# Designing a minibinder for a ribonuclease P protein

The target was the ribonuclease P protein component from Flavobacteriales.

Target sequence: MRYTLKKKESLKSKNYFDAIFAHGSSAKEFPIRAIYIEFNQENFSNTRIPSFSQVAFSVPKKRFKRAVDRNRIKRQLREAYRLNKHLLATPHAVIFVYLAKDEFPTVKVTKAMISLLVRVNEK

Starting binder sequence: QNEFLMPLLEVVPAIEKGSFDIDFYYEGGEDGEESSLQKILKEVSDYYKNNPELQKQFAEWLKSQ

Predicted complex (target, then binder):
């Protein structure tokens, strides 16, 4: 039982790696990096395609030890995405990674997010 | 292609070890559509953990940064 479930997960993991390796991309607009793949049949030929984008916002604990600071940065990223997600014409999986050592003004985070969403969509 | 996989491997295993604080944003959908991104991250992490050659490739990539 556990033996069988482990084999299924391993096979599924390799299929995801193959898709991401063949079709995944990344882009950087400091202070944000986007790691992304479009949800479409070409990229995921053997899997069901989500009908909406799914995103994650990540902040390194090494550079921002206090949860209050990390939550503020994640909120900046989330709001910038929420207000500009219409720039994505098709569903994508996207991981946004905060790269700076310091907090940035909201206007700069938003400008970077808009630039990233445009670049992600044109791929 | 290492342009995207290696940056992803820097984030995904670190998330599991708690080195990154991560929030998932689920853009309105049916209950059965949640977690595709979470599934992708989990599968990448599991594949990495069980792939010594990939671990070696990632370690070399880190040295080149």
């Amino acid at each position: 039982m556990r033996y069988t479930l482990k084999k299924k997960e391993s096979l599924k993991s390799k299929n995801y790696f193959d898709a991401i390796f063949a079709h995944g991309s990344s882009a950087k607009e400091f202070p944000i990096r986007a790691i992304y793949i479009e949800f479409n049949q070409e990229n995921f030929s053997n899997t069901r395609i989500p009908s909406f984008s799914q995103v994650a916002f990540s902040v390194p604990k090494k550079r921002f030890k206090r949860a209050v600071d990390r939550n503020r940065i994640k909120r900046q990223l989330r709001e910038a995405y929420r207000l500009n997600k219409h720039l994505l014409a098709t569903p994508h999986a996207v991981i946004f990674v905060y790269l700076a050592k310091d907090e940035f003004p909201t206007v700069k985070v938003t400008k970077a997010m808009i630039s990233l969403l445009v670049r992600v969509n044109e791929k | 292609q290492n342009e995207f996989l290696m940056p992803l491997l820097e984030v995904v295993p670190a998330i599991e070890k708690g080195s990154f604080d991560i929030d998932f944003y689920y853009e309105g959908g049916e209950d059965g559509e949640e977690s595709s991104l979470q599934k992708i991250l989990k599968e990448v992490s599991d594949y990495y953990k069980n792939n010594p050659e990939l671990q070696k490739q990632f370690a070399e990539w880190l040295k080149s940064q």

All structures and changes in binding described here were predicted by a computational model, not observed in experiments.

## Round 1: Positions 8 and 11

The binder's first helix received two substitutions, L to R at position 8 and V to L at position 11. L8 had rested against target I20 and I35, and V11 against target V97.

The variant was predicted to bind worse, and the starting design remained the baseline. The model could not place it reliably on the target. A charged arginine probably suited the hydrophobic patch poorly, although the larger leucine may also have contributed.

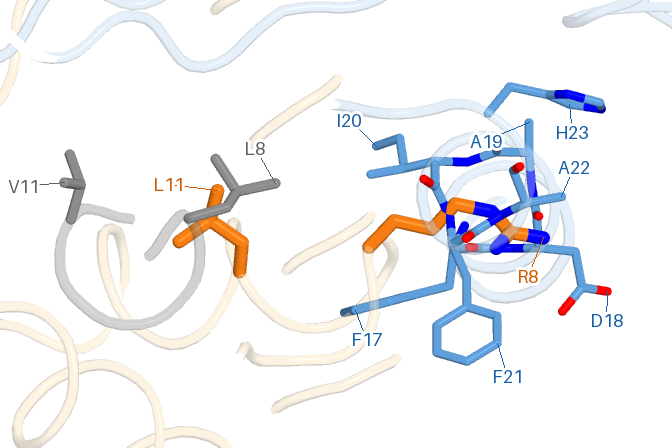
L to R at position 8 and V to L at position 11, overlaid on the baseline pose near target I20 and F21, with old side chains gray, new ones orange and target residues blue. Throughout, dashed lines are the polar contacts of just the one model drawn; the text counts only contacts that most of the models share.

## Round 2: Positions 20 and 23

The binder's first strand was changed from F to M at position 20 and D to E at position 23. F20 had lain against target S58, V59 and P60. D23 had made a backbone hydrogen bond with target F57 and a salt bridge with target K74.

The modelled interaction got stronger, making this the new baseline. M20 kept the same partners, while E23 kept the backbone bond and moved its salt bridge to target R78. The longer acid may have helped by reaching another positive charge, since binder D21 already paired with K74, but its effect was not isolated.

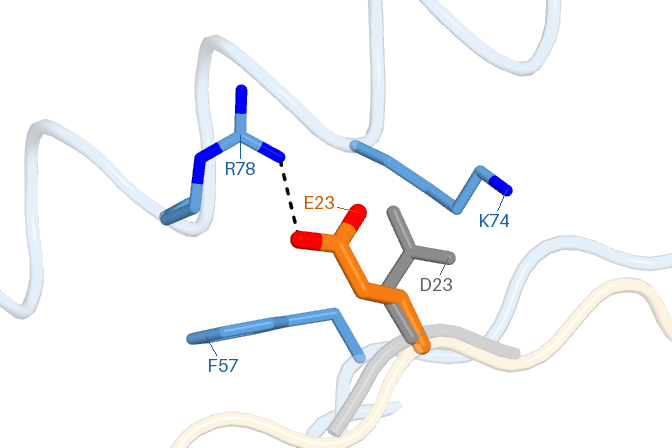
D to E at position 23, with target F57, K74 and R78.

## Round 3: Positions 4 and 28

This round changed F to H at position 4 and G to I at position 28. F4 had contacted target I20, G24, S25, I35 and Y36, whereas G28 had only grazed target F52.

The pair was predicted to be deleterious and was dropped. H4 hydrogen-bonded to the target backbone at I20, F21 and G24, and I28 found no consistent partner. A polar ring may have fitted this partly hydrophobic site poorly, or replacing glycine may have restricted the binder's loop.

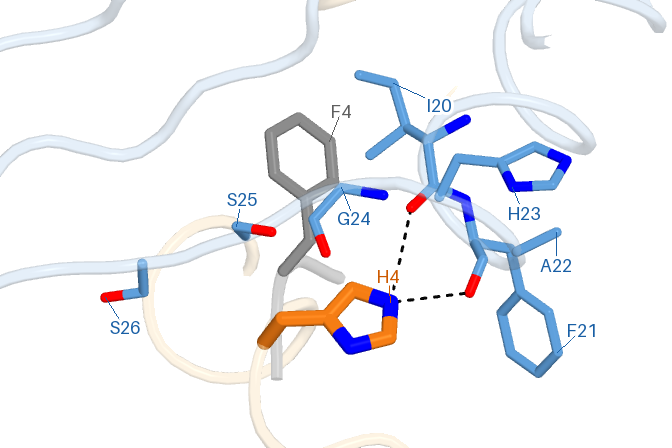
F to H at position 4, with target I20 through S26.

## Round 4: Positions 19 and 27

The loops flanking the strand received S to E at position 19 and E to D at position 27. S19 had shared a backbone hydrogen bond with target K61. E27 had touched target F52 and formed a salt bridge with target K85.

The variant was predicted to bind better and became the baseline. E19 preserved the backbone bond, and D27 left F52 to lie against K85, retaining the salt bridge. Extra negative charge near a basic surface, or a closer fit to K85, could explain the gain.

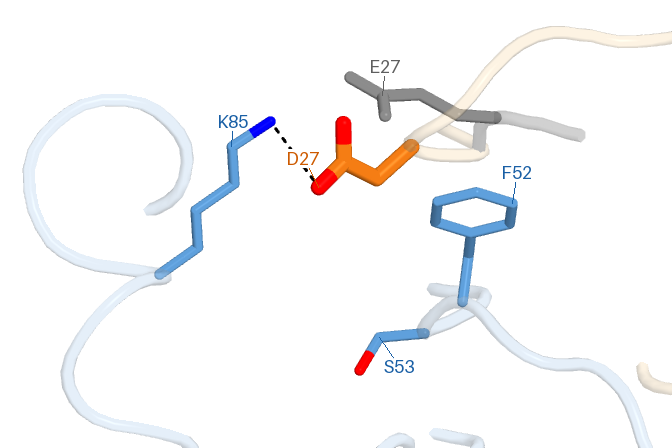
E to D at position 27, with target F52, S53 and K85.

## Round 5: Positions 23, 24 and 26

The substitutions were E to I at position 23, F to M at position 24 and Y to R at position 26. E23 had paired with target R78, F24 had covered target A56, and Y26 had leaned on target Q54.

The modelled interaction got weaker, so the baseline stood. I23 kept the backbone bond to target F57 and touched F57 and K74, but could form no salt bridge. M24 and R26 made only glancing contacts. Both the lost charge pair and the looser packing were plausible causes.

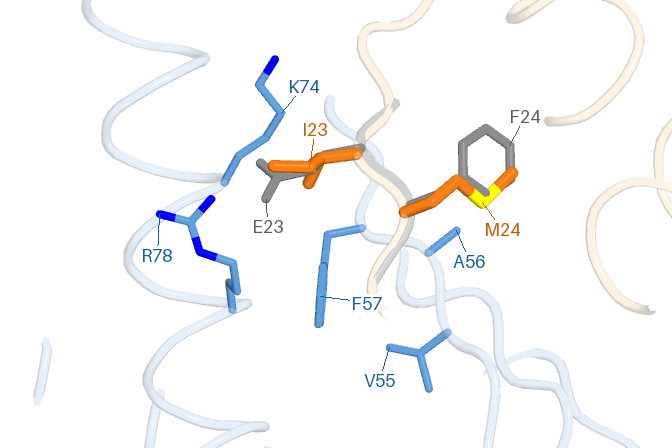
E to I at position 23 and F to M at position 24, with target V55, A56, F57, K74 and R78.

## Round 6: Positions 22 and 25

Within the strand, I became V at position 22 and Y became H at position 25. I22 had touched target A56. Y25 had contacted target V55, F57, R78, Y81 and R82, hydrogen-bonding to K85 and, backbone to backbone, to V55.

The substitutions were predicted to be neutral and were not kept. V22 only brushed the target. H25 retained the backbone bond and contacts with V55, F57 and Y81, while binder D27 gained a hydrogen bond to Y81. That bond may have offset the smaller ring's losses.

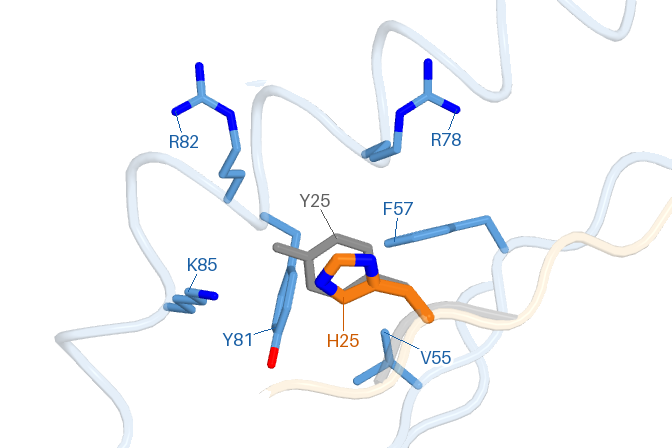
Y to H at position 25, with target V55, F57, R78, Y81, R82 and K85.

## Round 7: Positions 27 and 36

This round combined D to E at position 27 with S to P at position 36, in the binder's second helix. D27 had paired with target K85. S36 had touched target Y16, F39 and P50 and made a backbone hydrogen bond to target Q54.

By the model, the variant was less likely to bind, and it was discarded. E27 kept the salt bridge, but binder P36 and L37 both lacked the former bonds to Q54. Proline has no backbone amide hydrogen and probably disturbed this anchor, though reversing the earlier substitution at position 27 may also have mattered.

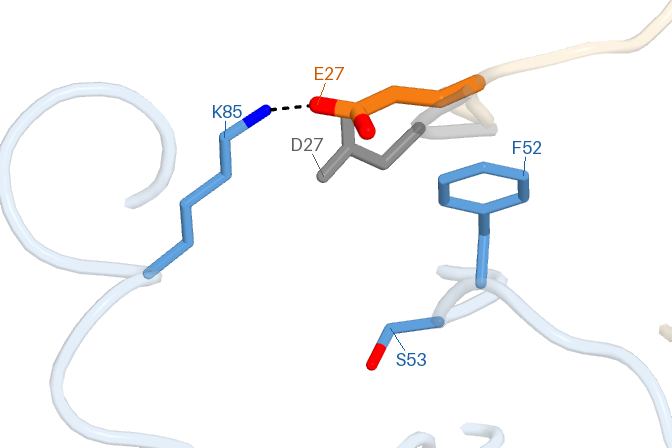
D to E at position 27, with target F52, S53 and K85.

## Round 8: Positions 23, 25 and 40

The binder received E to M at position 23, Y to R at position 25 and I to R at position 40. E23 and Y25 had both engaged target R78, and I40 had nestled against target Y16, I20 and F44.

The variant was predicted to bind much worse, leaving the baseline unchanged. M23 lacked the salt bridge, and R25 placed a positive charge near R78 while losing most of the tyrosine's contacts. R40 touched target Y16 and F39 but left I20 and F44. Charge repulsion and poorer hydrophobic packing probably added together.

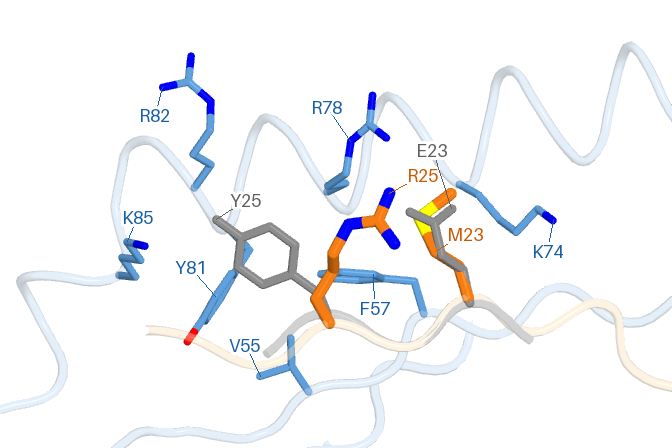
Y to R at position 25 and E to M at position 23, with target F57, K74, R78 and Y81.

## Round 9: Positions 2, 4 and 23

The substitutions were N to D at position 2, F to Y at position 4 and E to R at position 23. N2 had hydrogen-bonded to the backbone of target F21. F4 had touched target I20, G24, S25 and I35, and E23 had paired with target R78.

The set was predicted to be deleterious and was not retained. D2 made no lasting contact, Y4 shifted from the target's isoleucines toward S26, and R23 sat close to R78. Replacing attraction with repulsion was a likely cause, though not an isolated one.

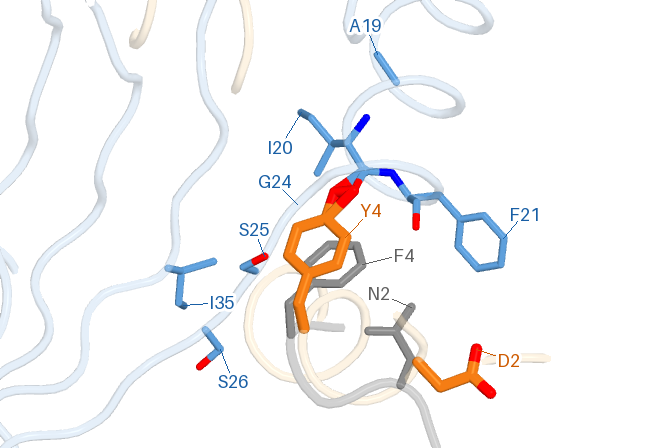
F to Y at position 4 and N to D at position 2, with target I20, F21, G24, S25, S26 and I35.

## Round 10: Positions 3 and 20

Here E became Q at position 3 and M became L at position 20. E3 had made a backbone hydrogen bond to target S26, and M20 had lain along target S58, V59 and P60.

The model judged the variant far less likely to bind, and the baseline stayed. No dependable binding arrangement emerged, so contacts could not explain why such conservative substitutions cost so much. Branched leucine may have fitted less well than methionine or phenylalanine.

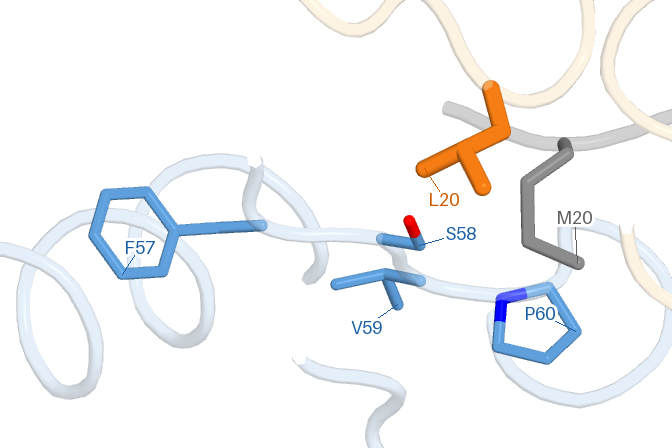
M to L at position 20, overlaid on the baseline pose with target F57 through P60.

## Round 11: Positions 18 and 20

This round changed G to Y at position 18 and M to D at position 20. G18 had made a backbone hydrogen bond to target K61, beside the patch from S58 to P60 that M20 covered.

The modelled interaction weakened, and the variant was set aside. D20 formed a salt bridge with target R70 and a backbone hydrogen bond to target K74, but left methionine's patch. Binder Y18 and E19 no longer bonded to K61. The new charge pair apparently could not compensate for loosening this end of the strand.

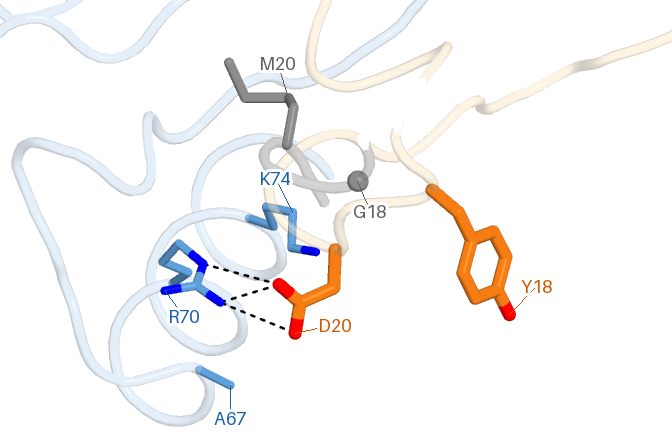
M to D at position 20 and G to Y at position 18, with the old binder overlaid on the new pose near target A67, R70 and K74.

## Round 12: Positions 19 and 21

The substitutions were E to K at position 19 and D to E at position 21. E19 and D21 had made backbone hydrogen bonds with target K61 and V59, respectively, and D21 had formed salt bridges with target R70 and K74.

The variant was predicted to bind worse and was not adopted. Those bonds and salt bridges all survived, so the contacts offered little explanation. Lysine may have been unfavorable near target K61, or glutamate may have been too long for position 21.

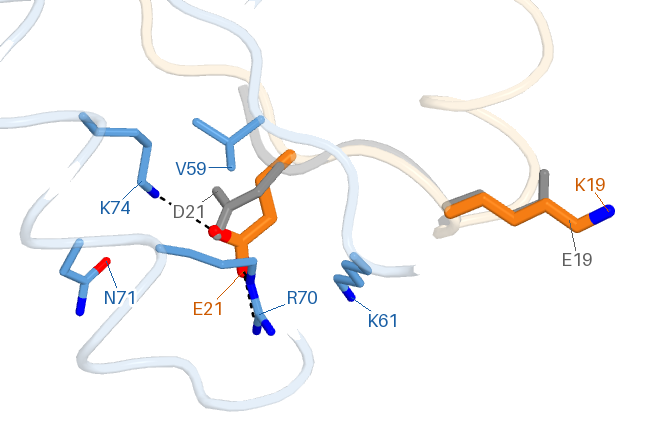
D to E at position 21 and E to K at position 19, with target V59, K61, R70 and K74.

## Round 13: Positions 2 and 26

Two loop residues changed, N to E at position 2 and Y to E at position 26. N2 had bonded to the backbone of target F21, and Y26 had rested on target Q54.

Predicted binding was essentially unchanged, as was the baseline. Neither glutamate held a persistent contact, suggesting that the original contacts were dispensable or that the added negative charge compensated.

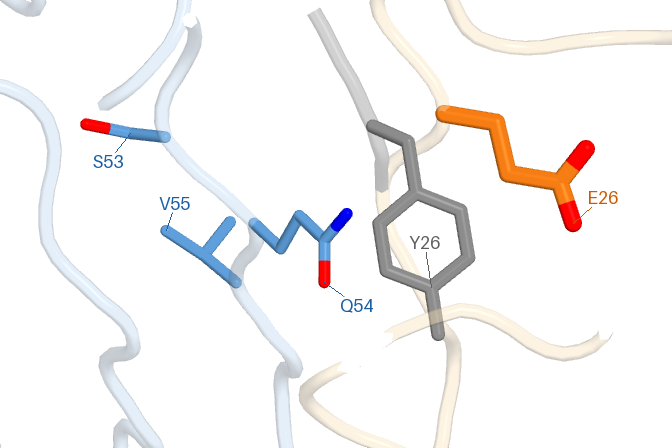
Y to E at position 26, with target S53, Q54 and V55.

## Round 14: Positions 4, 40 and 43

The helices received F to A at position 4, I to M at position 40 and E to Q at position 43. F4 had touched target I20, G24, S25 and I35, and I40 had touched target Y16, I20 and F44. E43 had contacted target S13 and Y16 and hydrogen-bonded to the backbone of Y16 and F17.

The modelled interaction got much stronger, and the variant became the baseline. Q43 extended the hydrogen bonding to target S13 and N15, perhaps because an amide can donate as well as accept hydrogen bonds. M40 kept Y16 and I20. A4 kept all its partners except I35, and binder L8 gained contact with I20, possibly because the smaller alanine let the helix settle. No substitution could be credited alone.

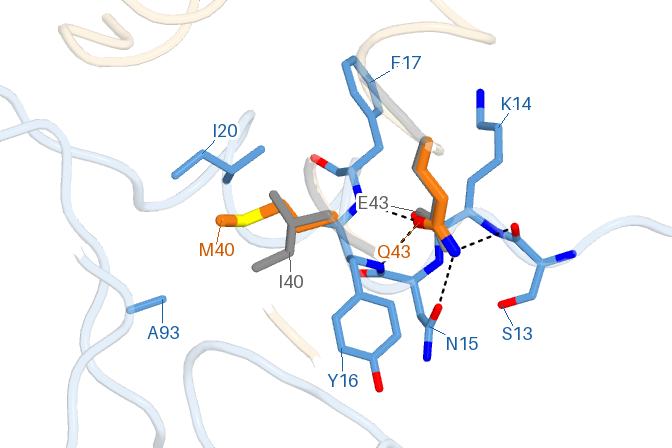
E to Q at position 43 and I to M at position 40, with target S13 through F17 and I20.

## Round 15: Positions 7 and 36

This round changed P to A at position 7 and S to A at position 36. P7 had touched target R33 and I35. S36 had contacted target Y16, F39 and P50 and made a backbone bond to Q54.

The pair was predicted to be neutral and was not carried forward. Both alanines preserved these contacts. Position 36 therefore seemed to depend on its backbone, which alanine left available and proline had not, more than on its hydroxyl.

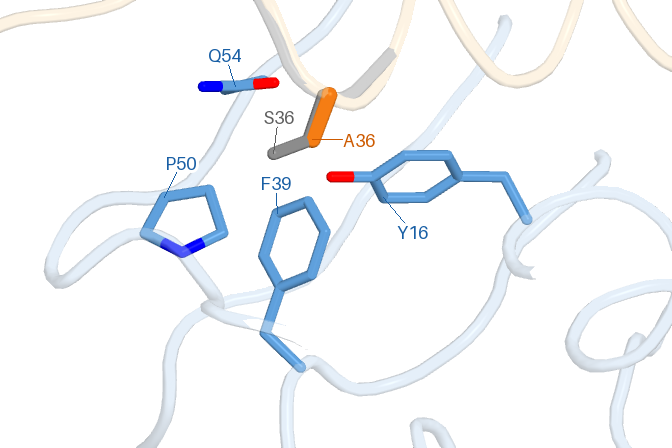
S to A at position 36, with target Y16, F39, P50 and Q54.

## Round 16: Positions 25, 35 and 47

The substitutions were Y to H at position 25, S to A at position 35 and Y to A at position 47. Y25 had spanned the target site around V55, F57 and Y81. S35 had skimmed target Q54, and Y47 had touched target K14 and F17.

The variant was predicted to bind about as well as the baseline, which was retained. H25 held only V55, A35 still skimmed Q54, and A47 kept F17. New contacts from binder D27 to target S53 and Y81, and a backbone bond from binder E34 to Q54, may have balanced the losses.

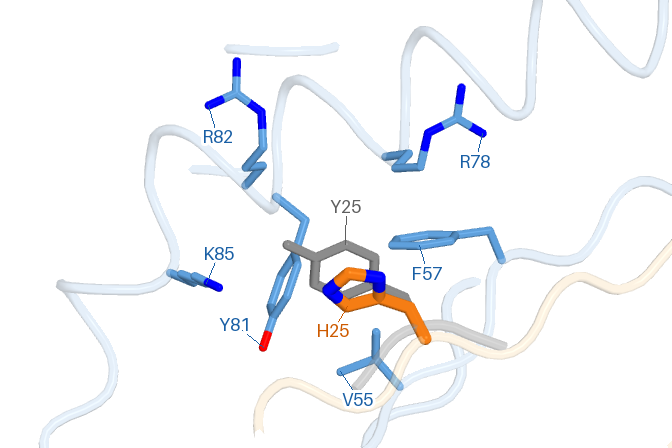
Y to H at position 25, with target V55, F57, R78, Y81, R82 and K85.

## Round 17: Positions 25 and 36

This round paired Y to H at position 25 with S to A at position 36. Y25 had hydrogen-bonded to target V55 and K85 and touched F57, R78, Y81 and R82. S36 had anchored to target Q54 through a backbone bond.

The modelled interaction was about the same, so the baseline stood. A36 reproduced serine's contacts, and H25 kept V55, F57 and Y81. Binder D27 again reached Y81, suggesting that it could take up space left by the smaller ring.

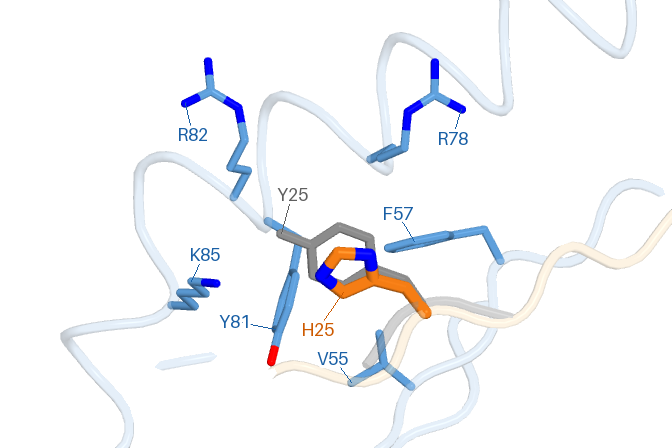
Y to H at position 25, beside target V55, F57, R78, Y81, R82 and K85.

## Round 18: Positions 18, 20 and 22

The substitutions were G to Y at position 18, M to R at position 20 and I to Y at position 22. G18 had bonded to target K61, M20 had covered target S58 through P60, and I22 had touched target A56.

The combination was predicted to be strongly deleterious and was dropped. The model found no reliable way to seat the variant. Bulky rings may have crowded the strand pairing, and arginine may have been repelled by the basic surroundings.

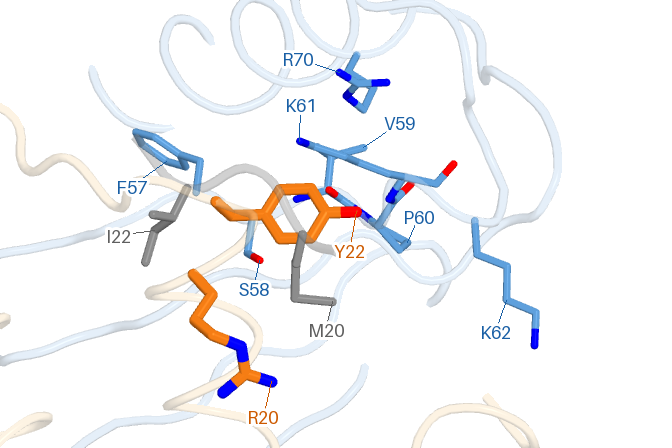
I to Y at position 22 and M to R at position 20, overlaid on the baseline pose with target F57 through K62 and R70.

## The final design

The best design came from round 14 and carried the substitutions of rounds 2, 4 and 14. It was predicted to bind far better than the starting design, with a confidently modelled interface.

Final binder sequence: QNEALMPLLEVVPAIEKGEMDIEFYYDGGEDGEESSLQKMLKQVSDYYKNNPELQKQFAEWLKSQ

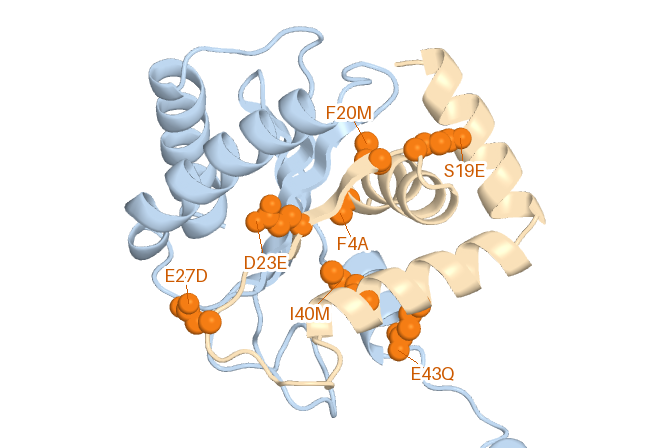
The final complex, with the target pale blue, the binder pale orange and side chains differing from the start shown as orange spheres.

## What the predictions favored

The predictions favored a binder whose residues 19, 21, 23 and 25 paired backbone to backbone with target K61, V59, F57 and V55. Acidic side chains complemented the nearby positive charges: binder D21 met target R70 and K74, E23 met R78, and D27 met K85. Glycine was favored at position 18, methionine at 20, a modest hydrophobic residue at 22, and tyrosine or histidine at 25.

On the helices, the model favored alanine at position 4, with nonpolar L8, V11 and M40 covering target I20, I35, V97 and Y16. Q43 supplied hydrogen bonds around target S13 to F17, and serine or alanine at position 36 preserved the backbone bond to target Q54.

The predictions argued against positive charge at positions 8, 19, 20, 23, 25 and 40, losing the acid at 23, leucine or aspartate at 20, proline at 36, and polar or bulky rings at 4, 18 and 22. Because substitutions were always made in groups, each of these preferences remained an inference.